Side-chain swaps in a nanobody against an LprI-domain protein

The target is a bacterial lysozyme inhibitor LprI N-terminal domain-containing protein, possibly just one domain of it: MFTPKRFALLALLGLPLATLQAAEPSFSCTKVEAGSIEALICQAPALAELDQKMSDIYQQASAKAANQHPPVLKAEQRGWIKGRNDCWKAADREQCVAESYRLRIAELQARYALLKGTGSVHFQCDGLPAKEVIVTYYPTEPGTLLAELADSVSLMYQQPAASGSKYQGRNESFWEHQGEATVVWGYGSPEMKCQAK

The starting nanobody binder, numbered sequentially along the chain like the target, is: EVQLVESGGGLVQTGDSLRLSCAASGSTSKFLMMAWFRQAPGKQRELVARVYDNGLISYADFAKVRFTISRDTAKQTVYLQMSSLRPEDTAVYYCAVREGIYLYWGQGTQVTVSS

Folding the sequences together gives this model.
């Protein structure tokens, strides 16, 4: 009476290789020029993730911009991409690209109110009732505010400060401490002294 | 998409009243500012009145006495009550809202005040 002893085949149960799903940017990586900023974004998962976030934020801004006059969003985005690609000149290209993405994401979030901002805060300047700066803060990274004076609006970015909250725009600055603010509106303009109402 | 629908315009006589209404819609929270502008033939568009989300209001000088702006924040609707209308008030009246840095405009409603 025979029972053949089966040699147990050691089945190497291959552990499933965890596929690292590299974040892919919003553009194809198969046709990027070697040494380009696009190639760097394709090679760096953190940059690819920032590009995906930018694409999402840009689409949200585009939905809001449908009745914008003049229609500036598309042209401004093309200009931003060109500026991002100038990071080839930077000593740390990866840092330059990452900062370009973070700043542009914050810019779009504030300009198009893609995040919930504060309510308006009204500052009366130089004791003059008609001289009013109106500010809305946004929880962007870096922090931002939109400031309005008369019919002009400025986007400003939070800056390091020893005290209070300092913000810098293109030609404007806003430095607030305990309900008082020092405001410069336009390059070379005199300071305004403002009080929260 | 931010959308604005004005109503309440029309032809009236000098001394009449009109109430303009503008319903604003979009994908996000309350608007920071809602306003009425007007543009008479051959003139630049000019502010009539605006109201901020905290209830603060400002008027153009010509509007201070005869016009009243109000808003219903829950409905995202802004109103312009116009009284003692004059022929020089004849214009297209535009609703506008601010969200973020940008103004968004309605199509306008015609107000015509005859002698």
């Amino acid at each position: 009476m025979f029972t053949p002893k089966r040699f147990a085949l050691l089945a190497l149960l291959g552990l499933p290789l965890a596929t690292l799903q590299a974040a892919e940017p919003s553009f194809s990586c198969t046709k990027v020029e070697a040494g380009s900023i696009e190639a760097l974004i394709c090679q760096a998962p953190a940059l690819a993730e920032l590009d995906q976030k930018m694409s999402d934020i840009y689409q949200q801004a585009s939905a809001k911009a449908a009745n914008q006059h003049p229609p500036v969003l598309k042209a401004e985005q093309r200009g931003w991409i060109k500026g991002r690609n100038d990071c080839w000149k930077a000593a740390d290209r990866e840092q330059c690209v990452a900062e370009s993405y973070r700043l542009r994401i914050a810019e779009l979030q504030a300009r198009y109110a893609l995040l919930k901002g504060t309510g308006s805060v009204h500052f009366q300047c130089d004791g003059l009732p008609a001289k009013e700066v109106i500010v809305t803060y946004y929880p962007t990274e870096p922090g931002t505010l939109l400031a309005e004076l008369a019919d002009s609006v400025s986007l400003m970015y939070q800056q390091p400060a020893a005290s209070g909250s300092k913000y810098q725009g293109r030609n404007e600055s806003f430095w607030e401490h305990q309900g008082e603010a020092t405001v410069v509106w336009g390059y070379g303009s005199p300071e305004m002294k403002c009080q929260a109402k | 998409e931010v959308q604005l629908v004005e109503s309440g315009g029309g032809l009236v006589q000098t001394g009449d009243s009109l109430r303009l209404s503008c319903a604003a819609s979009g994908s996000t929270s309350k608007f920071l500012m809602m306003a009425w502008f007007r543009q008479a033939p051959g003139k630049q568009r000019e502010l009539v009145a605006r109201v901020y989300d905290n209830g603060l209001i400002s008027y153009a000088d010509f509007a201070k006495v005869r016009f009243t702006i109000s808003r219903d924040t829950a409905k995202q609707t802004v109103y312009l009550q116009m009284s003692s209308l004059r022929p020089e008030d004849t214009a297209v009246y535009y609703c506008a809202v601010r969200e973020g840095i940008y103004l968004y405009w309605g199509q306008g409603t015609q107000v015509t005040v005859s002698s």

All structures and outcomes here are computed rather than measured, and real binding may differ.

Round 1. Binder Tyr102, in CDR3, rests against target Arg111 and Tyr112. Is phenylalanine in its place an upgrade? Prediction: no, more of a sidegrade, so the starting design remains the parent sequence. Phenylalanine keeps those contacts and adds target Gln68, suggesting the hydroxyl contributes little.

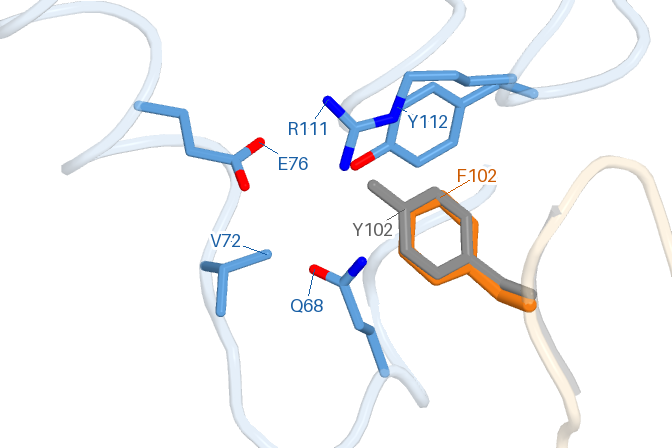
Phenylalanine in place of Tyr102 near target Gln68, Arg111 and Tyr112, with the old side chain gray, the new orange and target residues blue. These views use one predicted model apiece and draw its polar contacts as dashes; a bond that most other predictions lack is treated as absent in the text.

Round 2. Say we put tryptophan in place of binder Leu32, serine in place of Asp53 and lysine in place of Glu99. The originals respectively touch target Thr136, hydrogen-bond to Ser120 and form a salt bridge with Lys64. Gain, loss or no real change? Prediction: a large loss, and the swaps are dropped. No reliable binding arrangement emerges. Tryptophan's bulk or repulsion between lysines could contribute, but neither is tested alone.

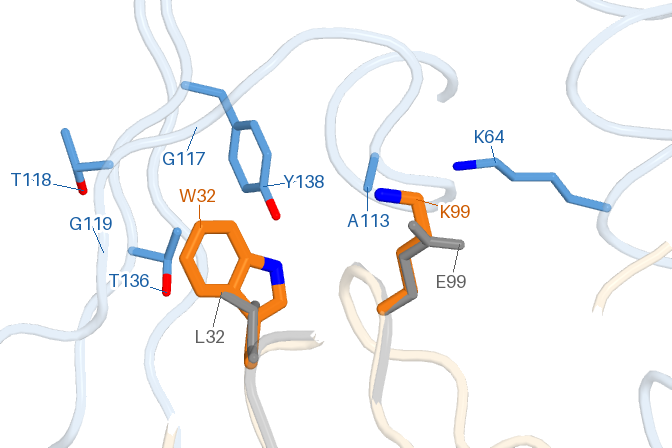
Tryptophan at 32 and lysine at 99, overlaid on the earlier pose, near target Lys64 and Thr136.

Round 3. Binder Ile101 pairs backbones with target Arg111 and lies against Arg111, Leu146 and Val153. Would aspartate in its place bind weaker or stronger than the parent sequence? Prediction: stronger, most likely, and it is carried forward. Aspartate keeps those contacts and adds a salt bridge to Arg111, while binder Tyr102 gains target Gln68 and Val72. The charge, the smaller size or both may help.

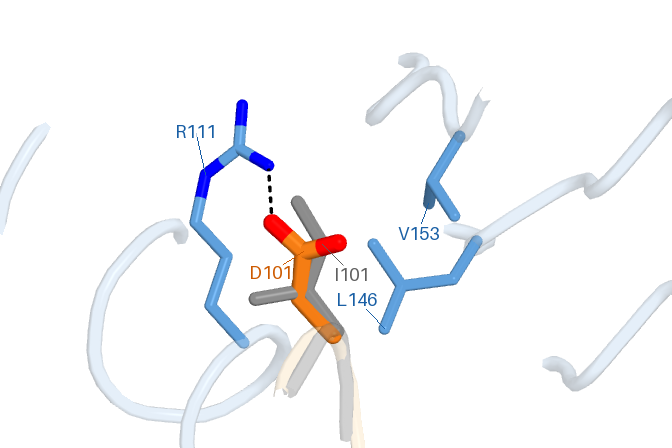
Aspartate in place of Ile101, with target Arg111, Leu146 and Val153.

Round 4. Binder Ser29, in CDR1, only grazes target Lys116. Up, down or flat: how does phenylalanine in its place affect binding? Prediction: up, and the swap joins the parent sequence. The ring settles against target Leu115 and Lys116, probably covering nonpolar surface beyond serine's reach.

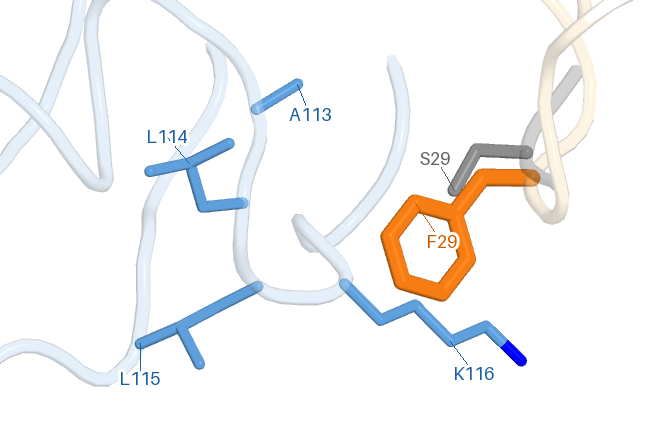
Phenylalanine in place of Ser29, beside target Leu115 and Lys116.

Round 5. Binder Leu32 now just brushes target Gly119, Ser120 and Thr136. Does tyrosine in its place disrupt association? Prediction: yes, association weakens, so leucine stays. Tyrosine presses against target Ser120 and Ile134. Closer contact does not explain the loss, though the ring may be too large here.

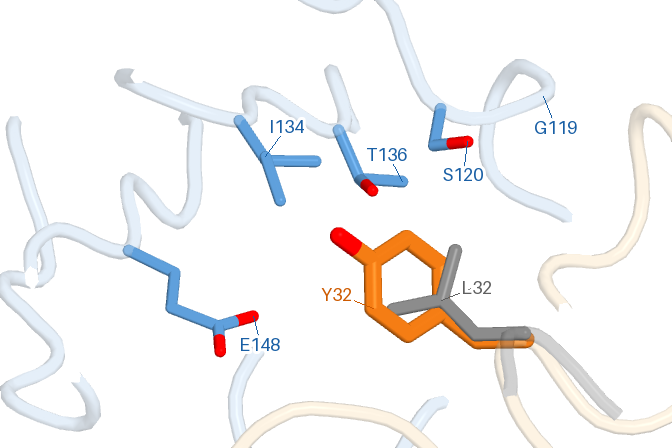
Tyrosine in place of Leu32, near target Gly119, Ser120, Ile134 and Thr136.

Round 6. Take asparagine in place of binder Asp53, glutamine in place of Asn54 and leucine in place of Arg98. Asp53 hydrogen-bonds to target Ser120, Asn54 skims Ser120 and His122, and Arg98 forms a salt bridge with Glu148. Does this strengthen or weaken binding? Prediction: it weakens it greatly, and the set is discarded. The binder has no dependable placement. Leucine cannot pair with Glu148, a plausible cause, although the other swaps may share the blame.

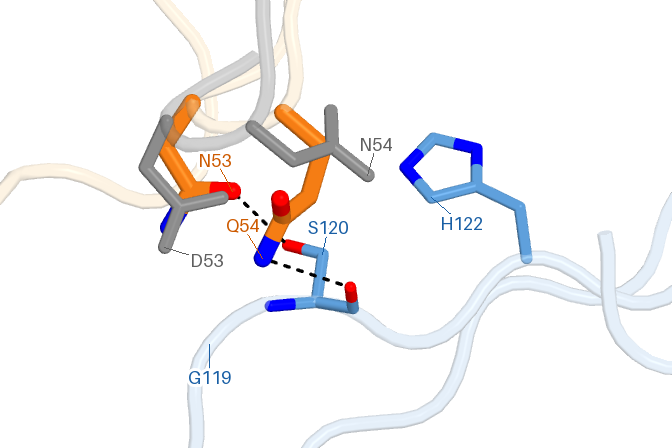
Asparagine at 53 and glutamine at 54, with target Gly119, Ser120 and His122.

Round 7. Is tryptophan in place of binder Arg98, the salt-bridge partner of target Glu148, an upgrade? Prediction: no, a large downgrade, so arginine stays. The ring lies against Glu148 but cannot balance its charge. This lone swap suggests that the acid needs a positive partner, though bulk may also hurt.

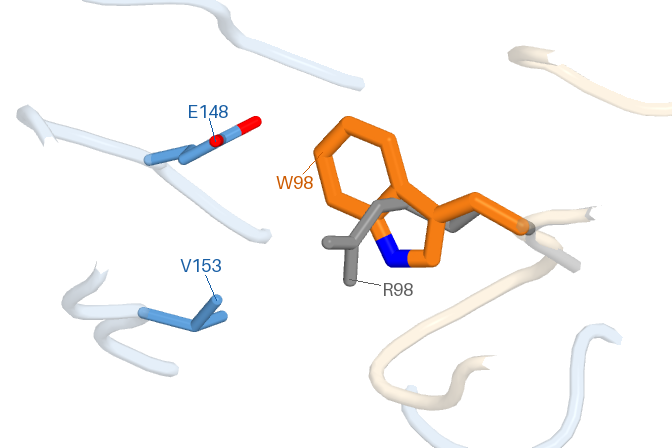
Tryptophan in place of Arg98, with target Glu148 and Val153.

Round 8. Say we put isoleucine in place of binder Leu32, and tyrosines in place of Leu56 and Ser58. Leu32 lightly meets target Gly119, Ser120 and Thr136, Leu56 rests on His122, and Ser58 has no consistent partner. Gain, loss or no real change? Prediction: a gain, and all three enter the parent sequence. Ile32 sits against target Thr136, Tyr56 spans His122 and Lys197, and Tyr58 touches and hydrogen-bonds to His122 and Glu132. Wider coverage probably helps, but no swap can be credited individually.

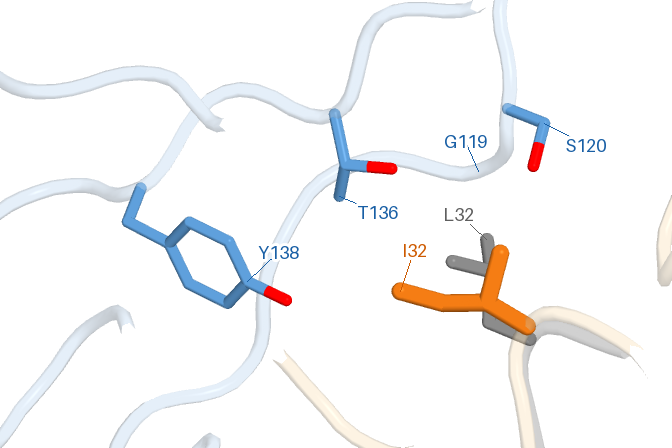
Isoleucine in place of Leu32, near target Gly119, Ser120 and Thr136.

Round 9. Binder Asp101 has a backbone bond and salt bridge to target Arg111, and touches Leu146 and Val153. Would alanine in its place bind weaker or stronger? Prediction: stronger, most likely, and alanine is kept. The backbone bond and packing on Arg111 and Leu146 survive, while the salt bridge and Val153 contact go. Since predictions improve from isoleucine to aspartate to alanine, small size seems to matter more than charge.

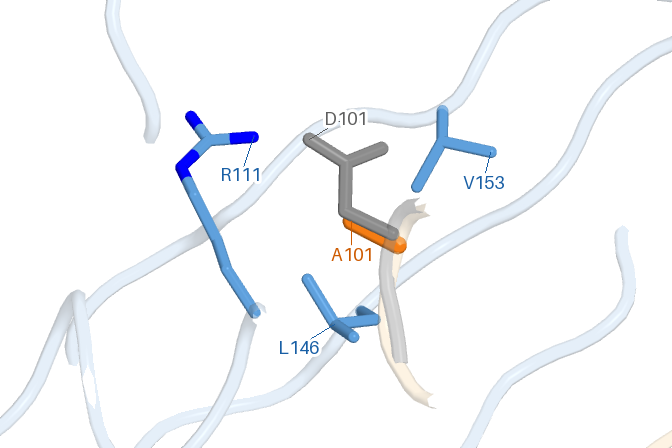
Alanine in place of Asp101, with target Arg111, Leu146 and Val153.

Round 10. Binder Asn54 now hydrogen-bonds to target Ser120 and His122. Up, down or flat with serine in its place? Prediction: flat, so asparagine stays. Serine bonds only to His122, and binder Ile32 loses its packing on target Thr136. The lost contacts apparently count for little.

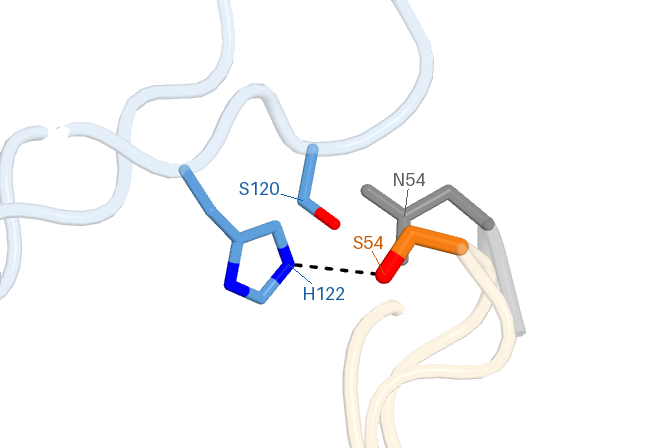
Serine in place of Asn54, with target Ser120 and His122.

Round 11. Consider methionines in place of binder Phe29 and Ala101, and aspartate in place of Gly100. Phe29 covers target Leu115 and Lys116, Gly100 skims Arg111 and its surroundings, and Ala101 holds Arg111 and Leu146. Is association disrupted? Prediction: yes, severely, and none is kept. Met29 only grazes target Ala113, Asp100 forms a salt bridge with Lys64, and Met101 reaches Val153. Binder Asn54 lets go of target Ser120. Losing the ring and crowding CDR3 may together outweigh the new contacts.

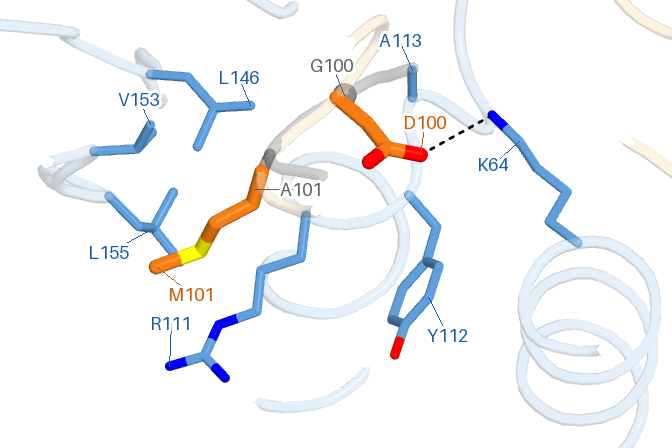
Aspartate at 100 and methionine at 101, with target Lys64, Arg111, Leu146 and Val153.

Round 12. Take leucine in place of binder Asp53, lysine in place of Arg98 and tyrosine in place of Ala101. The originals engage target Ser120, Glu148, and Arg111 with Leu146, respectively. Is binding strengthened or weakened? Prediction: greatly weakened, leaving the parent sequence unchanged. Leu53 finds no lasting partner, Lys98 keeps the salt bridge, and Tyr101 adds packing and a hydrogen bond to target Val153. Lost Ser120 bonds and bulk at 101 are possible causes that this round cannot separate.

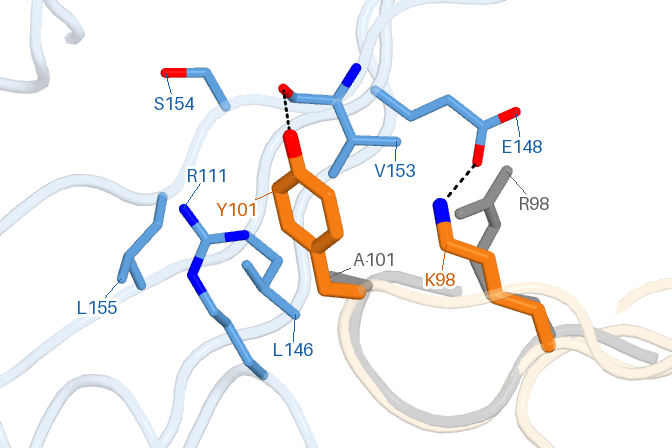
Lysine at 98 and tyrosine at 101, with target Arg111, Leu146, Glu148 and Val153.

Round 13. Binder Phe29 lies on target Leu115 and Lys116, Asp53 bonds to Ser120, and Tyr56 touches His122 and Lys197. Are leucine, glutamate and arginine in their respective places an upgrade? Prediction: no, a large downgrade, and all are dropped. Leu29 trades target Leu115 for Ala113. Glu53 still bonds to Ser120, but binder Asn54 no longer does. Arg56 forms a salt bridge with target Glu132 yet sits near the like-charged Lys197. Repulsion and poorer packing may both contribute.

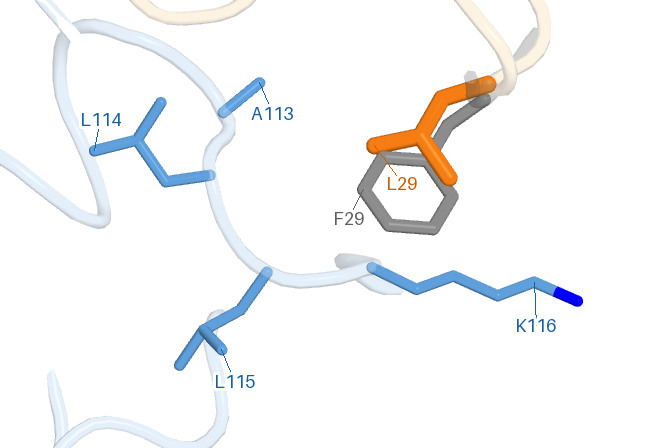
Leucine in place of Phe29, near target Ala113, Leu115 and Lys116.

Round 14. Say we put aspartate in place of binder Ser27, alanine in place of Gly100 and proline in place of Ala101. Ser27 brushes target Lys64, Gly100 skims the Arg111 region, and Ala101 pairs backbones with Arg111. Gain, loss or no real change? Prediction: a large loss, and the set is discarded. No convincing complex forms. Proline cannot donate a backbone hydrogen bond and replacing glycine restricts the loop, though neither effect is isolated.

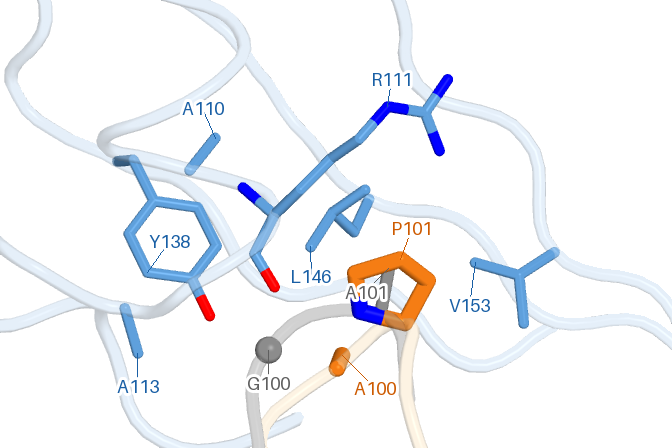
Alanine at 100 and proline at 101, with target Arg111, Tyr138 and Leu146.

Round 15. Binder Glu99 touches target Lys64 and Ala113, forming a salt bridge with the lysine. Would leucine in its place bind weaker or stronger? Prediction: probably neither, so glutamate stays. Leucine packs against the same residues, and binder Phe29 gains target Ala113. The salt bridge seems dispensable when packing is preserved.

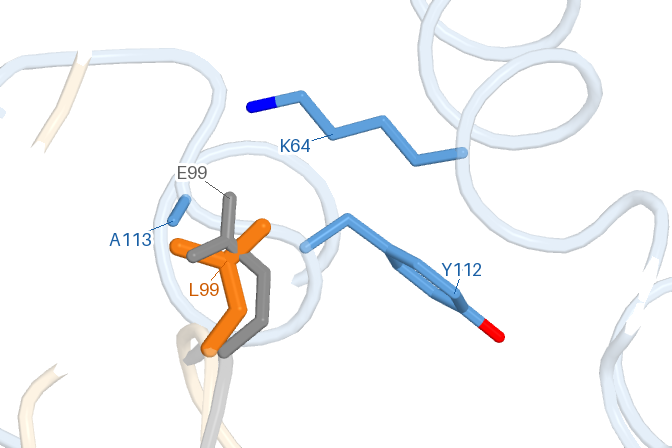
Leucine in place of Glu99, with target Lys64 and Ala113.

The best design comes from round 9, carries Phe29, Ile32, Tyr56, Tyr58 and Ala101, and is predicted to bind far better than the start: EVQLVESGGGLVQTGDSLRLSCAASGSTFKFIMMAWFRQAPGKQRELVARVYDNGYIYYADFAKVRFTISRDTAKQTVYLQMSSLRPEDTAVYYCAVREGAYLYWGQGTQVTVSS

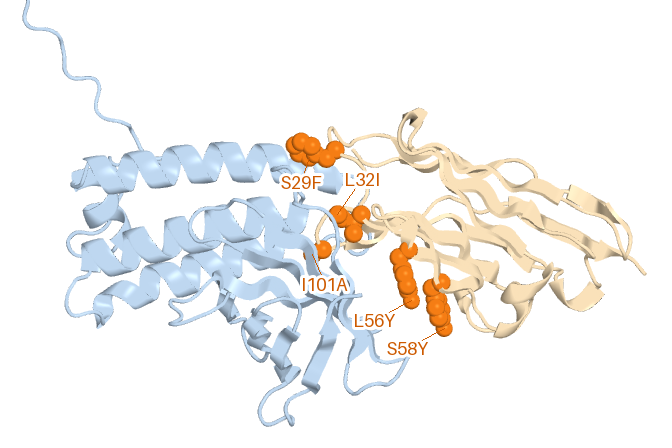
The final complex, with the target pale blue, the binder pale orange and the changed side chains as orange spheres.

For this target, the predictions most clearly favor arginine at binder position 98 facing target Glu148, a small residue at 101 pairing backbones with target Arg111, and phenylalanine at 29 over target Leu115 and Lys116. Either tyrosine or phenylalanine suits binder position 102, while 99 accepts leucine and 54 accepts serine.

In CDR2, the best model has Asp53 bonding to target Ser120, and Tyr52 and Tyr56 against target His122. Binder Ile32, Tyr56 and Tyr58 are favored only as a set, and Tyr58 is not among the final model's steady contacts.

The predictions argue against tyrosine at binder position 32 and tryptophan at 98. On weaker evidence from combined swaps, they also discourage bulk or proline at 101, replacing Gly100 or Asp53, and a positive charge beside target Lys197.